The target was a helix-turn-helix transcriptional regulator from Alphaproteobacteria.

Target sequence: MSLLASQCRAARALLAWSQDDLVGASKVTKSTIANFEAGKRNPYERTLDDLRAAFEAAGVEFIGAGTASPEGGAGVRLKGGA

Starting antibody Fv, numbered sequentially along each chain: VH: DVQLQESGPSLVKPSQTLSLTCSVTGDPDISDAWSWIRKFPGNRLEYMGYVYGDGDADYNPSLKSRISITRDTSKNQYYLDLNSVTTEDTATYYCANLQKGYWGQGTLVTVSA VL: DIVLTQSPATLSVTPGNSVSLSCRASQSIKSYLHWYQQKSHESPRLLIKAASTLMSGIPSRFSGSGSGTDFTLSINSVETEDFGMYFCQQSHDPPFTFGGGTKLEIK

All structures and outcomes here are model predictions, and none has been checked by experiment.

## Design 1: heavy S31A and Y52L

Heavy Ser31 hydrogen-bonded to the backbone of target Gly39, while heavy Tyr52 lay against target Arg41 and Asn42 and hydrogen-bonded to the latter's backbone. With both replaced, the design was predicted to bind more weakly than the start. These hydrogen bonds disappeared and Leu52 reached only Arg41, suggesting that leucine covered this target loop poorly.

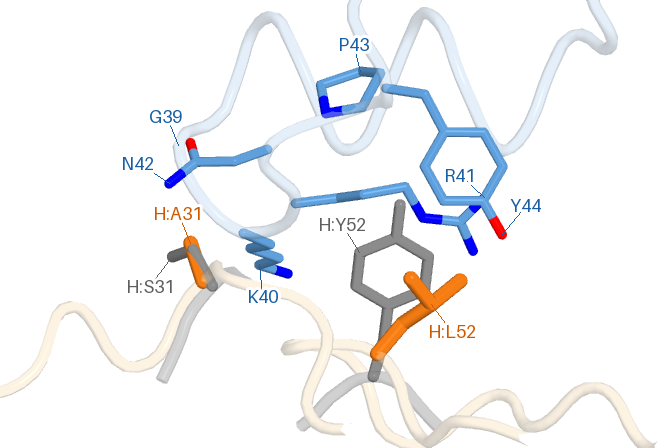
Heavy S31A and Y52L beside target Gly39 to Tyr44, with old side chains gray, new ones orange and target residues blue. The close-ups each come from a single predicted structure, whose polar contacts are dashed; the discussion ignores those that don't recur across predictions.

## Design 2: heavy Y50F and Y52L

Heavy Tyr50 rested against target Tyr44, and heavy Tyr52 against target Arg41 and Asn42. Predicted binding was far weaker than for the start. No reliable pose emerged, so contacts could not explain the loss.

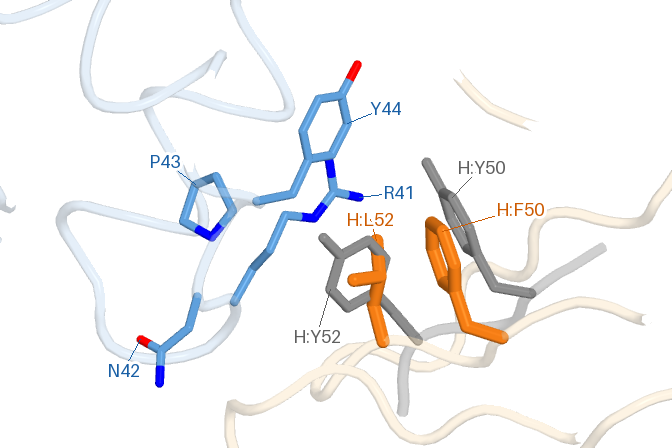
Heavy Y50F and Y52L near target Arg41 to Tyr44.

## Design 3: heavy S31A and Y52F

These substitutions removed the hydroxyls that heavy Ser31 and Tyr52 offered to the target backbone at Gly39 and Asn42. The design was predicted to bind more tightly and became the running best, carrying both forward. Ala31 kept a backbone-to-backbone hydrogen bond with target Asn42, and Phe52 spread across target Arg41, Pro43 and Tyr44. Comparison with design 1 isolated an advantage of phenylalanine over leucine, probably its broad, flat ring, but the gain over the start belonged to the pair.

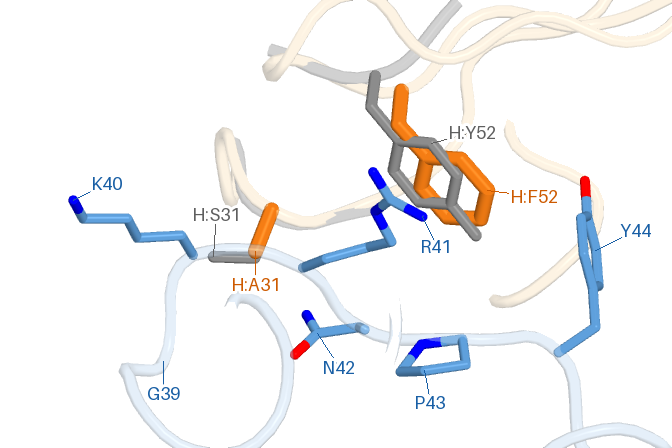
Heavy S31A and Y52F beside target Gly39 to Tyr44.

## Design 4: heavy F52P and L98H

Heavy Phe52 covered target Arg41, Pro43 and Tyr44, whereas heavy Leu98 only grazed Tyr44. This design was predicted to bind more weakly than the running best. Pro52 retained only Arg41, His98 made no lasting contact, and heavy Ala33 and Tyr50 lost touch with Tyr44. New contacts from heavy Asp54 apparently could not offset the lost packing.

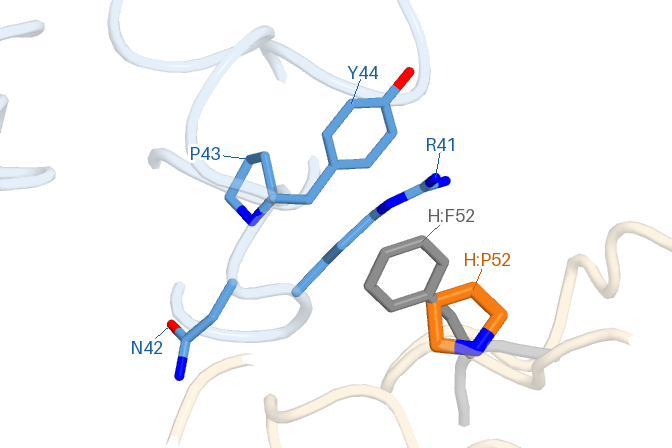
Heavy F52P near target Arg41 to Tyr44.

## Design 5: heavy D29L and S35Q

Heavy Asp29 hydrogen-bonded to target Asn42, and heavy Ser35 brushed target Tyr44. Replacing them gave far weaker predicted binding. Neither new residue held a contact, and heavy Gln99 lost its bond to the Asn42 backbone. Disruption of the polar network around Asn42 was a plausible cause.

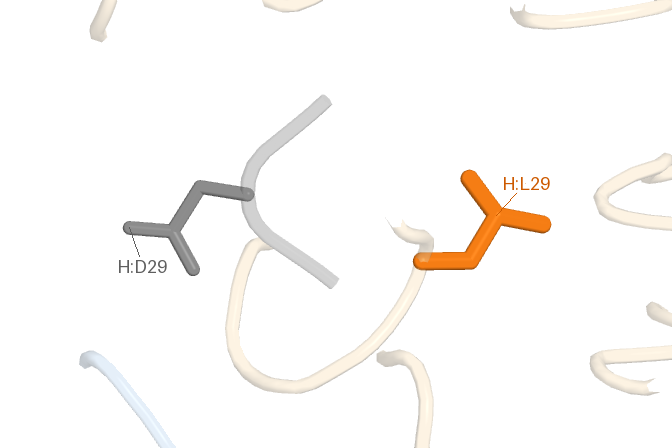
Heavy D29L, with the old binder overlaid on the new pose and no target residue close enough to draw.

## Design 6: heavy D32H and light K49F

Heavy Asp32 also hydrogen-bonded to target Asn42, while light Lys49, in the framework, had no stable target partner. The design was predicted to bind far more weakly. Phe49 reached target Glu45, but His32 scarcely met Asn42. The added packing seemed a poor trade for a well-placed hydrogen bond acceptor.

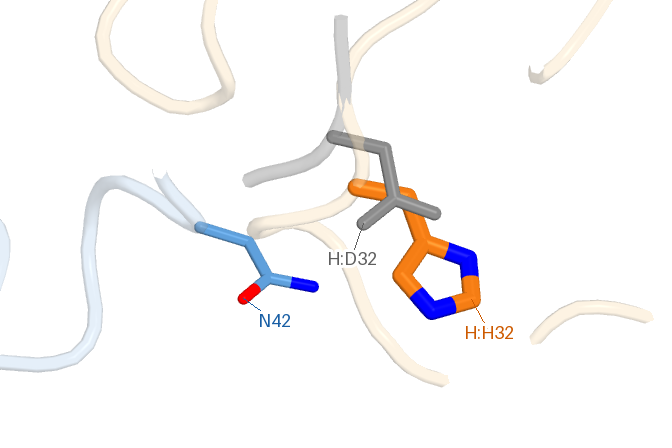
Heavy D32H beside target Asn42.

## Design 7: heavy D32Y and light Y32N

Heavy Asp32 bonded to target Asn42; light Tyr32 lay along the target helix at Glu45, Arg46 and Asp49, hydrogen-bonding to Asp49. Predicted binding fell steeply. Heavy Tyr32 touched Asn42 without a hydrogen bond, and light Asn32 reached only Glu45. Both losses may have mattered, despite a new salt bridge from light Lys30 to Asp49.

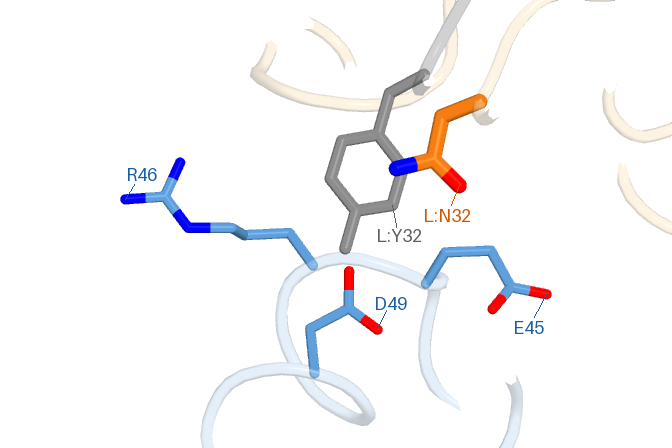
Light Y32N beside target Glu45, Arg46 and Asp49.

## Design 8: heavy D32V and A33W

Next to heavy Asp32 and its bond to target Asn42, heavy Ala33 sat against target Tyr44. With hydrophobic replacements at both, the design was predicted to bind far more weakly. Trp33 still met Tyr44, but Val32 hardly reached Asn42, and heavy Asp29 lost its bond there too. The larger nonpolar surface apparently could not replace these hydrogen bonds.

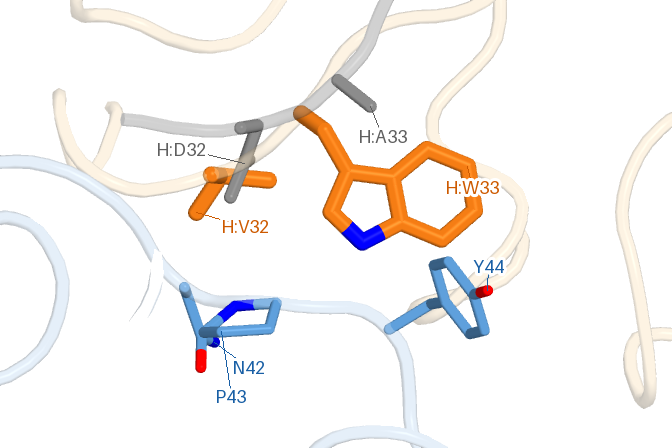
Heavy D32V and A33W near target Asn42, Pro43 and Tyr44.

## Design 9: heavy F52Y and light Y32L

Heavy Phe52 contacted target Arg41, Pro43 and Tyr44, and light Tyr32 contacted target Glu45, Arg46 and Asp49. Predicted binding was essentially unchanged, so design 3 remained the running best. Tyr52 regained its bond to the target Asn42 backbone, while Leu32 kept Glu45 and Arg46 but lost Asp49. Either the Asp49 bond was dispensable or the two effects cancelled.

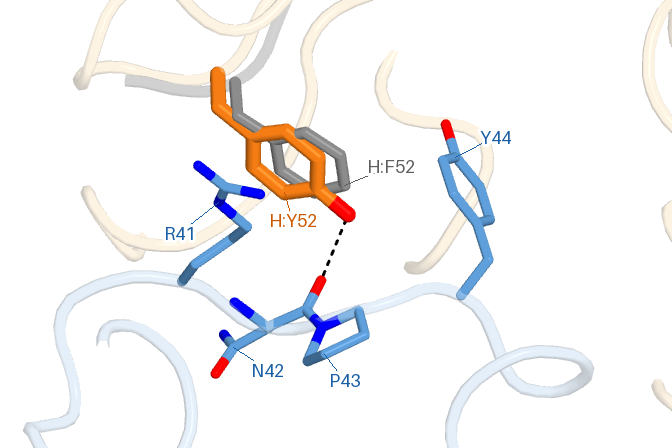
Heavy F52Y near target Arg41 to Tyr44.

## Design 10: heavy D29L and light H92Q

Heavy Asp29 bonded to target Asn42, and light His92 held target Arg46 through both backbone and side chain. The substituted antibody was predicted to bind far more weakly. Leu29 again found no steady partner, and Gln92 kept only the backbone bond. The parallel with design 5 pointed toward D29L without isolating it.

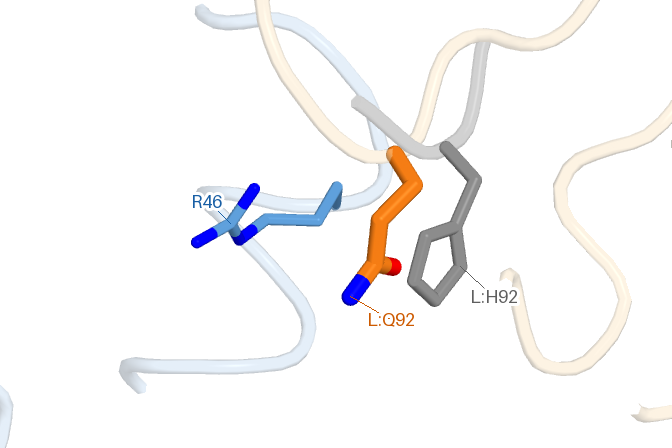
Light H92Q beside target Arg46.

## Design 11: heavy D32H and light D93E

Heavy Asp32 bonded to target Asn42, and light Asp93 formed a salt bridge with target Arg46. Modelled binding was far weaker. Both new residues only skimmed their partners, and light His92 lost its side-chain bond to Arg46. Glutamate preserved the charge, but its extra length probably misplaced it.

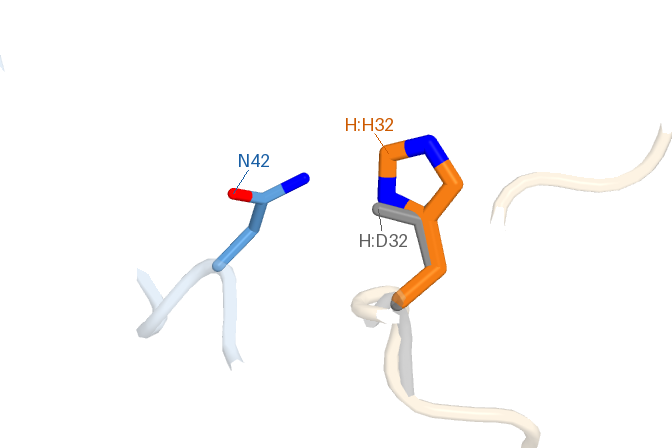
Heavy D32H beside target Asn42.

## Design 12: heavy D29H and D54Y

Heavy Asp29 bonded to target Asn42, while heavy Asp54 hydrogen-bonded to target Asn35 and paired with the charge of target Arg41. This design was predicted to bind more weakly. His29 had no persistent contact, and Tyr54 leaned on target Lys40 instead. The rings seemed less suited than carboxylates to this polar, positively charged patch.

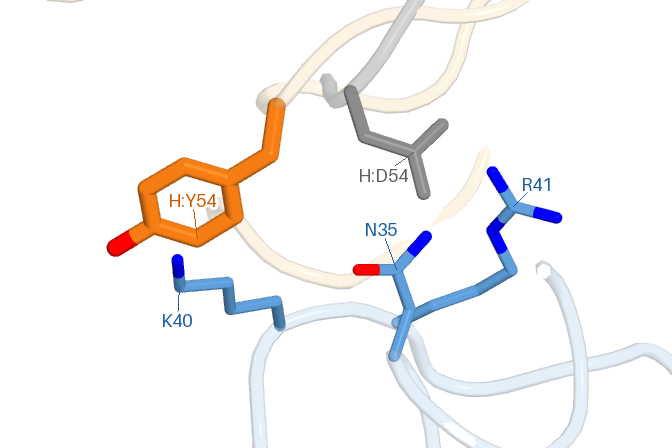
Heavy D54Y near target Asn35, Lys40 and Arg41.

## Design 13: light Y32W and F96I

Light Tyr32 lay along target Glu45, Arg46 and Asp49, and light Phe96 touched target Tyr44. Changing both led to far weaker predicted binding. The modelled complex was too uncertain to show why.

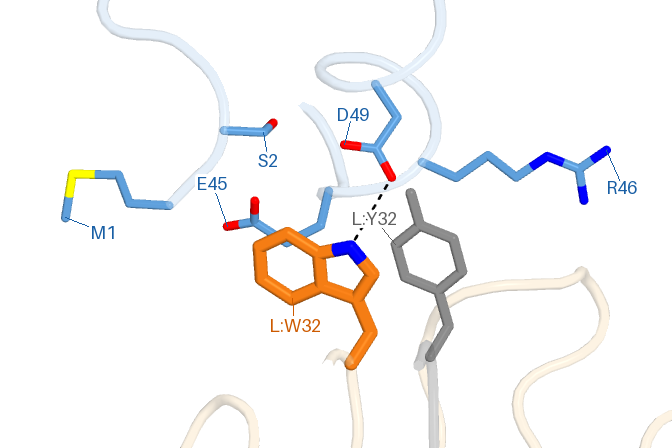
Light Y32W with target Met1, Ser2, Glu45, Arg46 and Asp49.

## Design 14: heavy D58N and light S91E

Heavy Asp58 had no consistent target contact, and light Ser91 only grazed target Arg46. The design was predicted to bind more tightly, and both substitutions joined the running best. Asn58 still lacked a partner, but Glu91 settled against target Tyr44, and heavy Asp54 gained packing against target Arg41. This added packing may have helped, although neither substitution was tried alone.

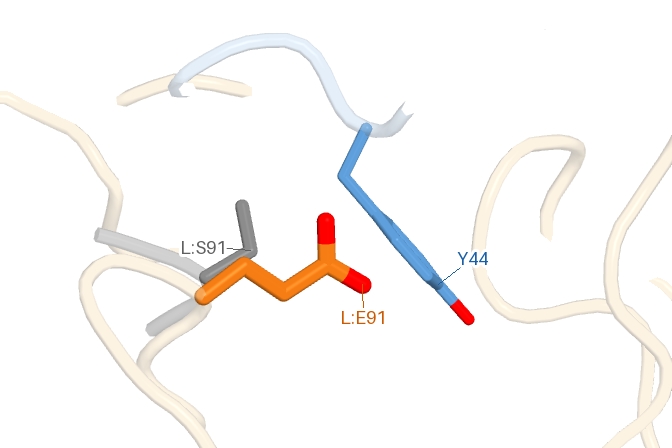
Light S91E beside target Tyr44.

## Design 15: heavy A31I and F52Y

In the new running best, heavy Ala31 nestled against target Lys40, Arg41 and Asn42, and heavy Phe52 against target Arg41, Pro43 and Tyr44. Enlarging both weakened predicted binding. Ile31 kept alanine's contacts, Tyr52 traded Pro43 and Tyr44 for Asn42, and heavy Asp29 lost its Asn42 bond. The branched isoleucine may have disturbed its own loop.

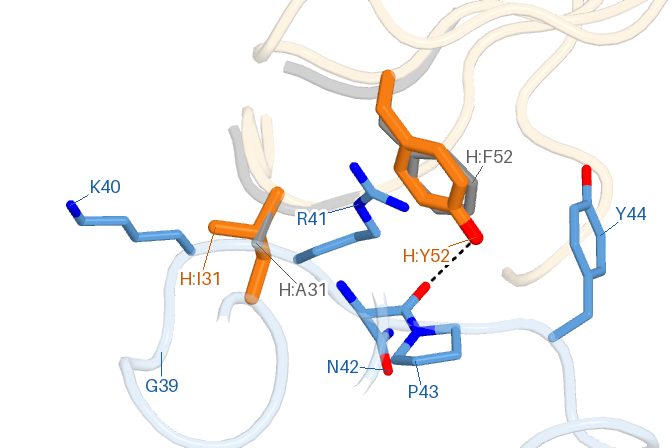
Heavy A31I and F52Y beside target Gly39 to Tyr44.

## Design 16: heavy A31H and Q99N

Heavy Ala31 touched target Lys40 to Asn42, while heavy Gln99 bonded to the Asn42 backbone and lay against target Tyr44. The design was predicted to bind more weakly. His31 added bonds to the target backbone at Gly39 and Lys40, but Asn99 lost steady contact, probably because it was one methylene too short.

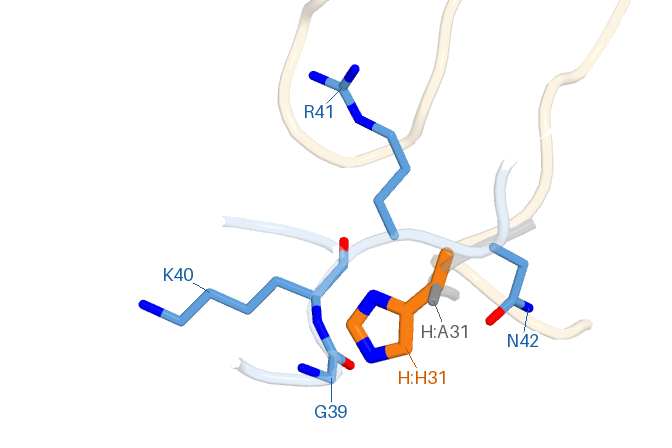
Heavy A31H beside target Gly39 to Asn42.

## Design 17: heavy F52Y and light H92D

Heavy Phe52 spanned target Arg41, Pro43 and Tyr44, and light His92 hydrogen-bonded to target Arg46. Weaker binding was predicted for this pair. Asp92 formed a salt bridge with Arg46, but Tyr52 again left Pro43 and Tyr44, and heavy Asp54 lost its packing against Arg41. Since F52Y had been tolerated in design 9, the contacts did not settle the cause.

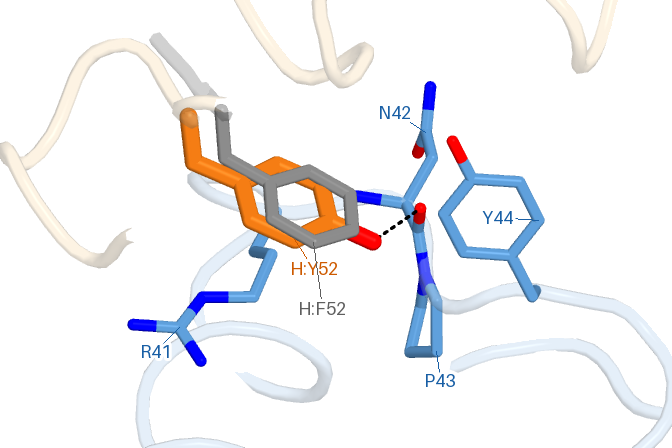
Heavy F52Y near target Arg41 to Tyr44.

## Design 18: heavy A31L and D32G

Heavy Ala31 sat against target Lys40 to Asn42, beside the bond from heavy Asp32 to Asn42. This design was predicted to bind far more weakly. Leu31 extended its packing to target Gly39, but Gly32 hardly met Asn42. Losing the carboxylate was the likely problem, perhaps compounded by glycine's flexibility.

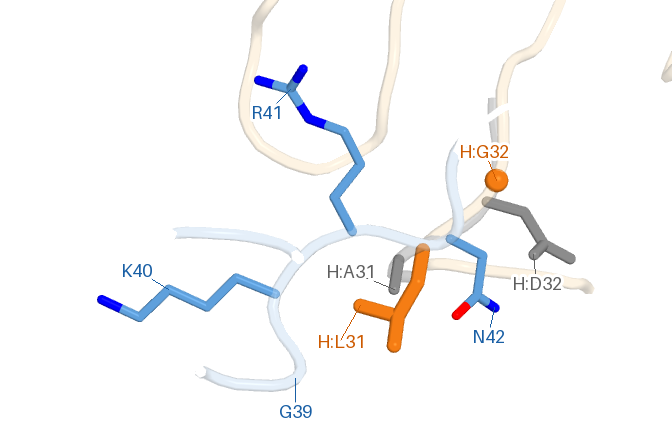
Heavy A31L and D32G beside target Gly39 to Asn42.

## What the predictions favor

The overall best was design 14, carrying heavy S31A, Y52F and D58N with light S91E. It was predicted to bind far more tightly than the start, with a confidently modelled interface.

Final sequence: VH: DVQLQESGPSLVKPSQTLSLTCSVTGDPDIADAWSWIRKFPGNRLEYMGYVFGDGDANYNPSLKSRISITRDTSKNQYYLDLNSVTTEDTATYYCANLQKGYWGQGTLVTVSA VL: DIVLTQSPATLSVTPGNSVSLSCRASQSIKSYLHWYQQKSHESPRLLIKAASTLMSGIPSRFSGSGSGTDFTLSINSVETEDFGMYFCQQEHDPPFTFGGGTKLEIK

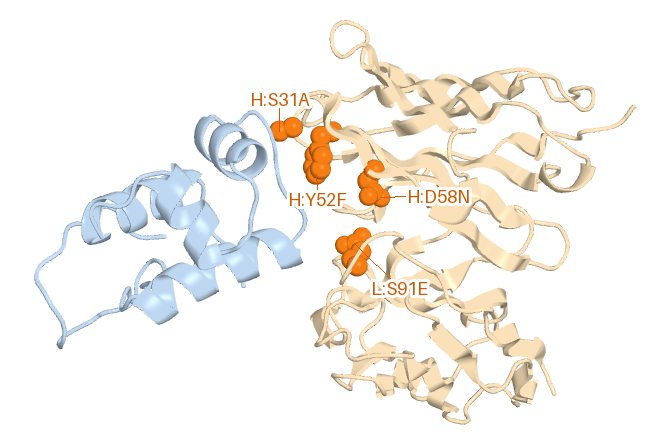
The final complex, with the target pale blue, the binder pale orange and side chains that differ from the start as orange spheres.

The predictions favor a binder that grips the target's Lys40 to Tyr44 loop and nearby Arg46. Target Asn42 is best served by aspartates at heavy 29 and 32, with glutamine at heavy 99 reaching its backbone. The target's arginines suit short acidic partners: heavy Asp54 and Asp56 for Arg41, and light Asp93, supported by light His92, for Arg46.

For packing, the favored combination is a small alanine at heavy 31 and an aromatic ring at heavy 52, phenylalanine in the best design. Heavy Ala33 and Tyr50 and light Glu91 and Phe96 help surround target Tyr44. Light 32 covers the target helix with tyrosine, though leucine may serve.

Above all, the predictions argue against replacing heavy Asp29 or Asp32: every design that did so lost ground, usually by a wide margin, although each also carried a second substitution. They also disfavor leucine or proline at heavy 52, and offer no support for adding bulk at heavy 31 or altering the reach of heavy Gln99 or light Asp93.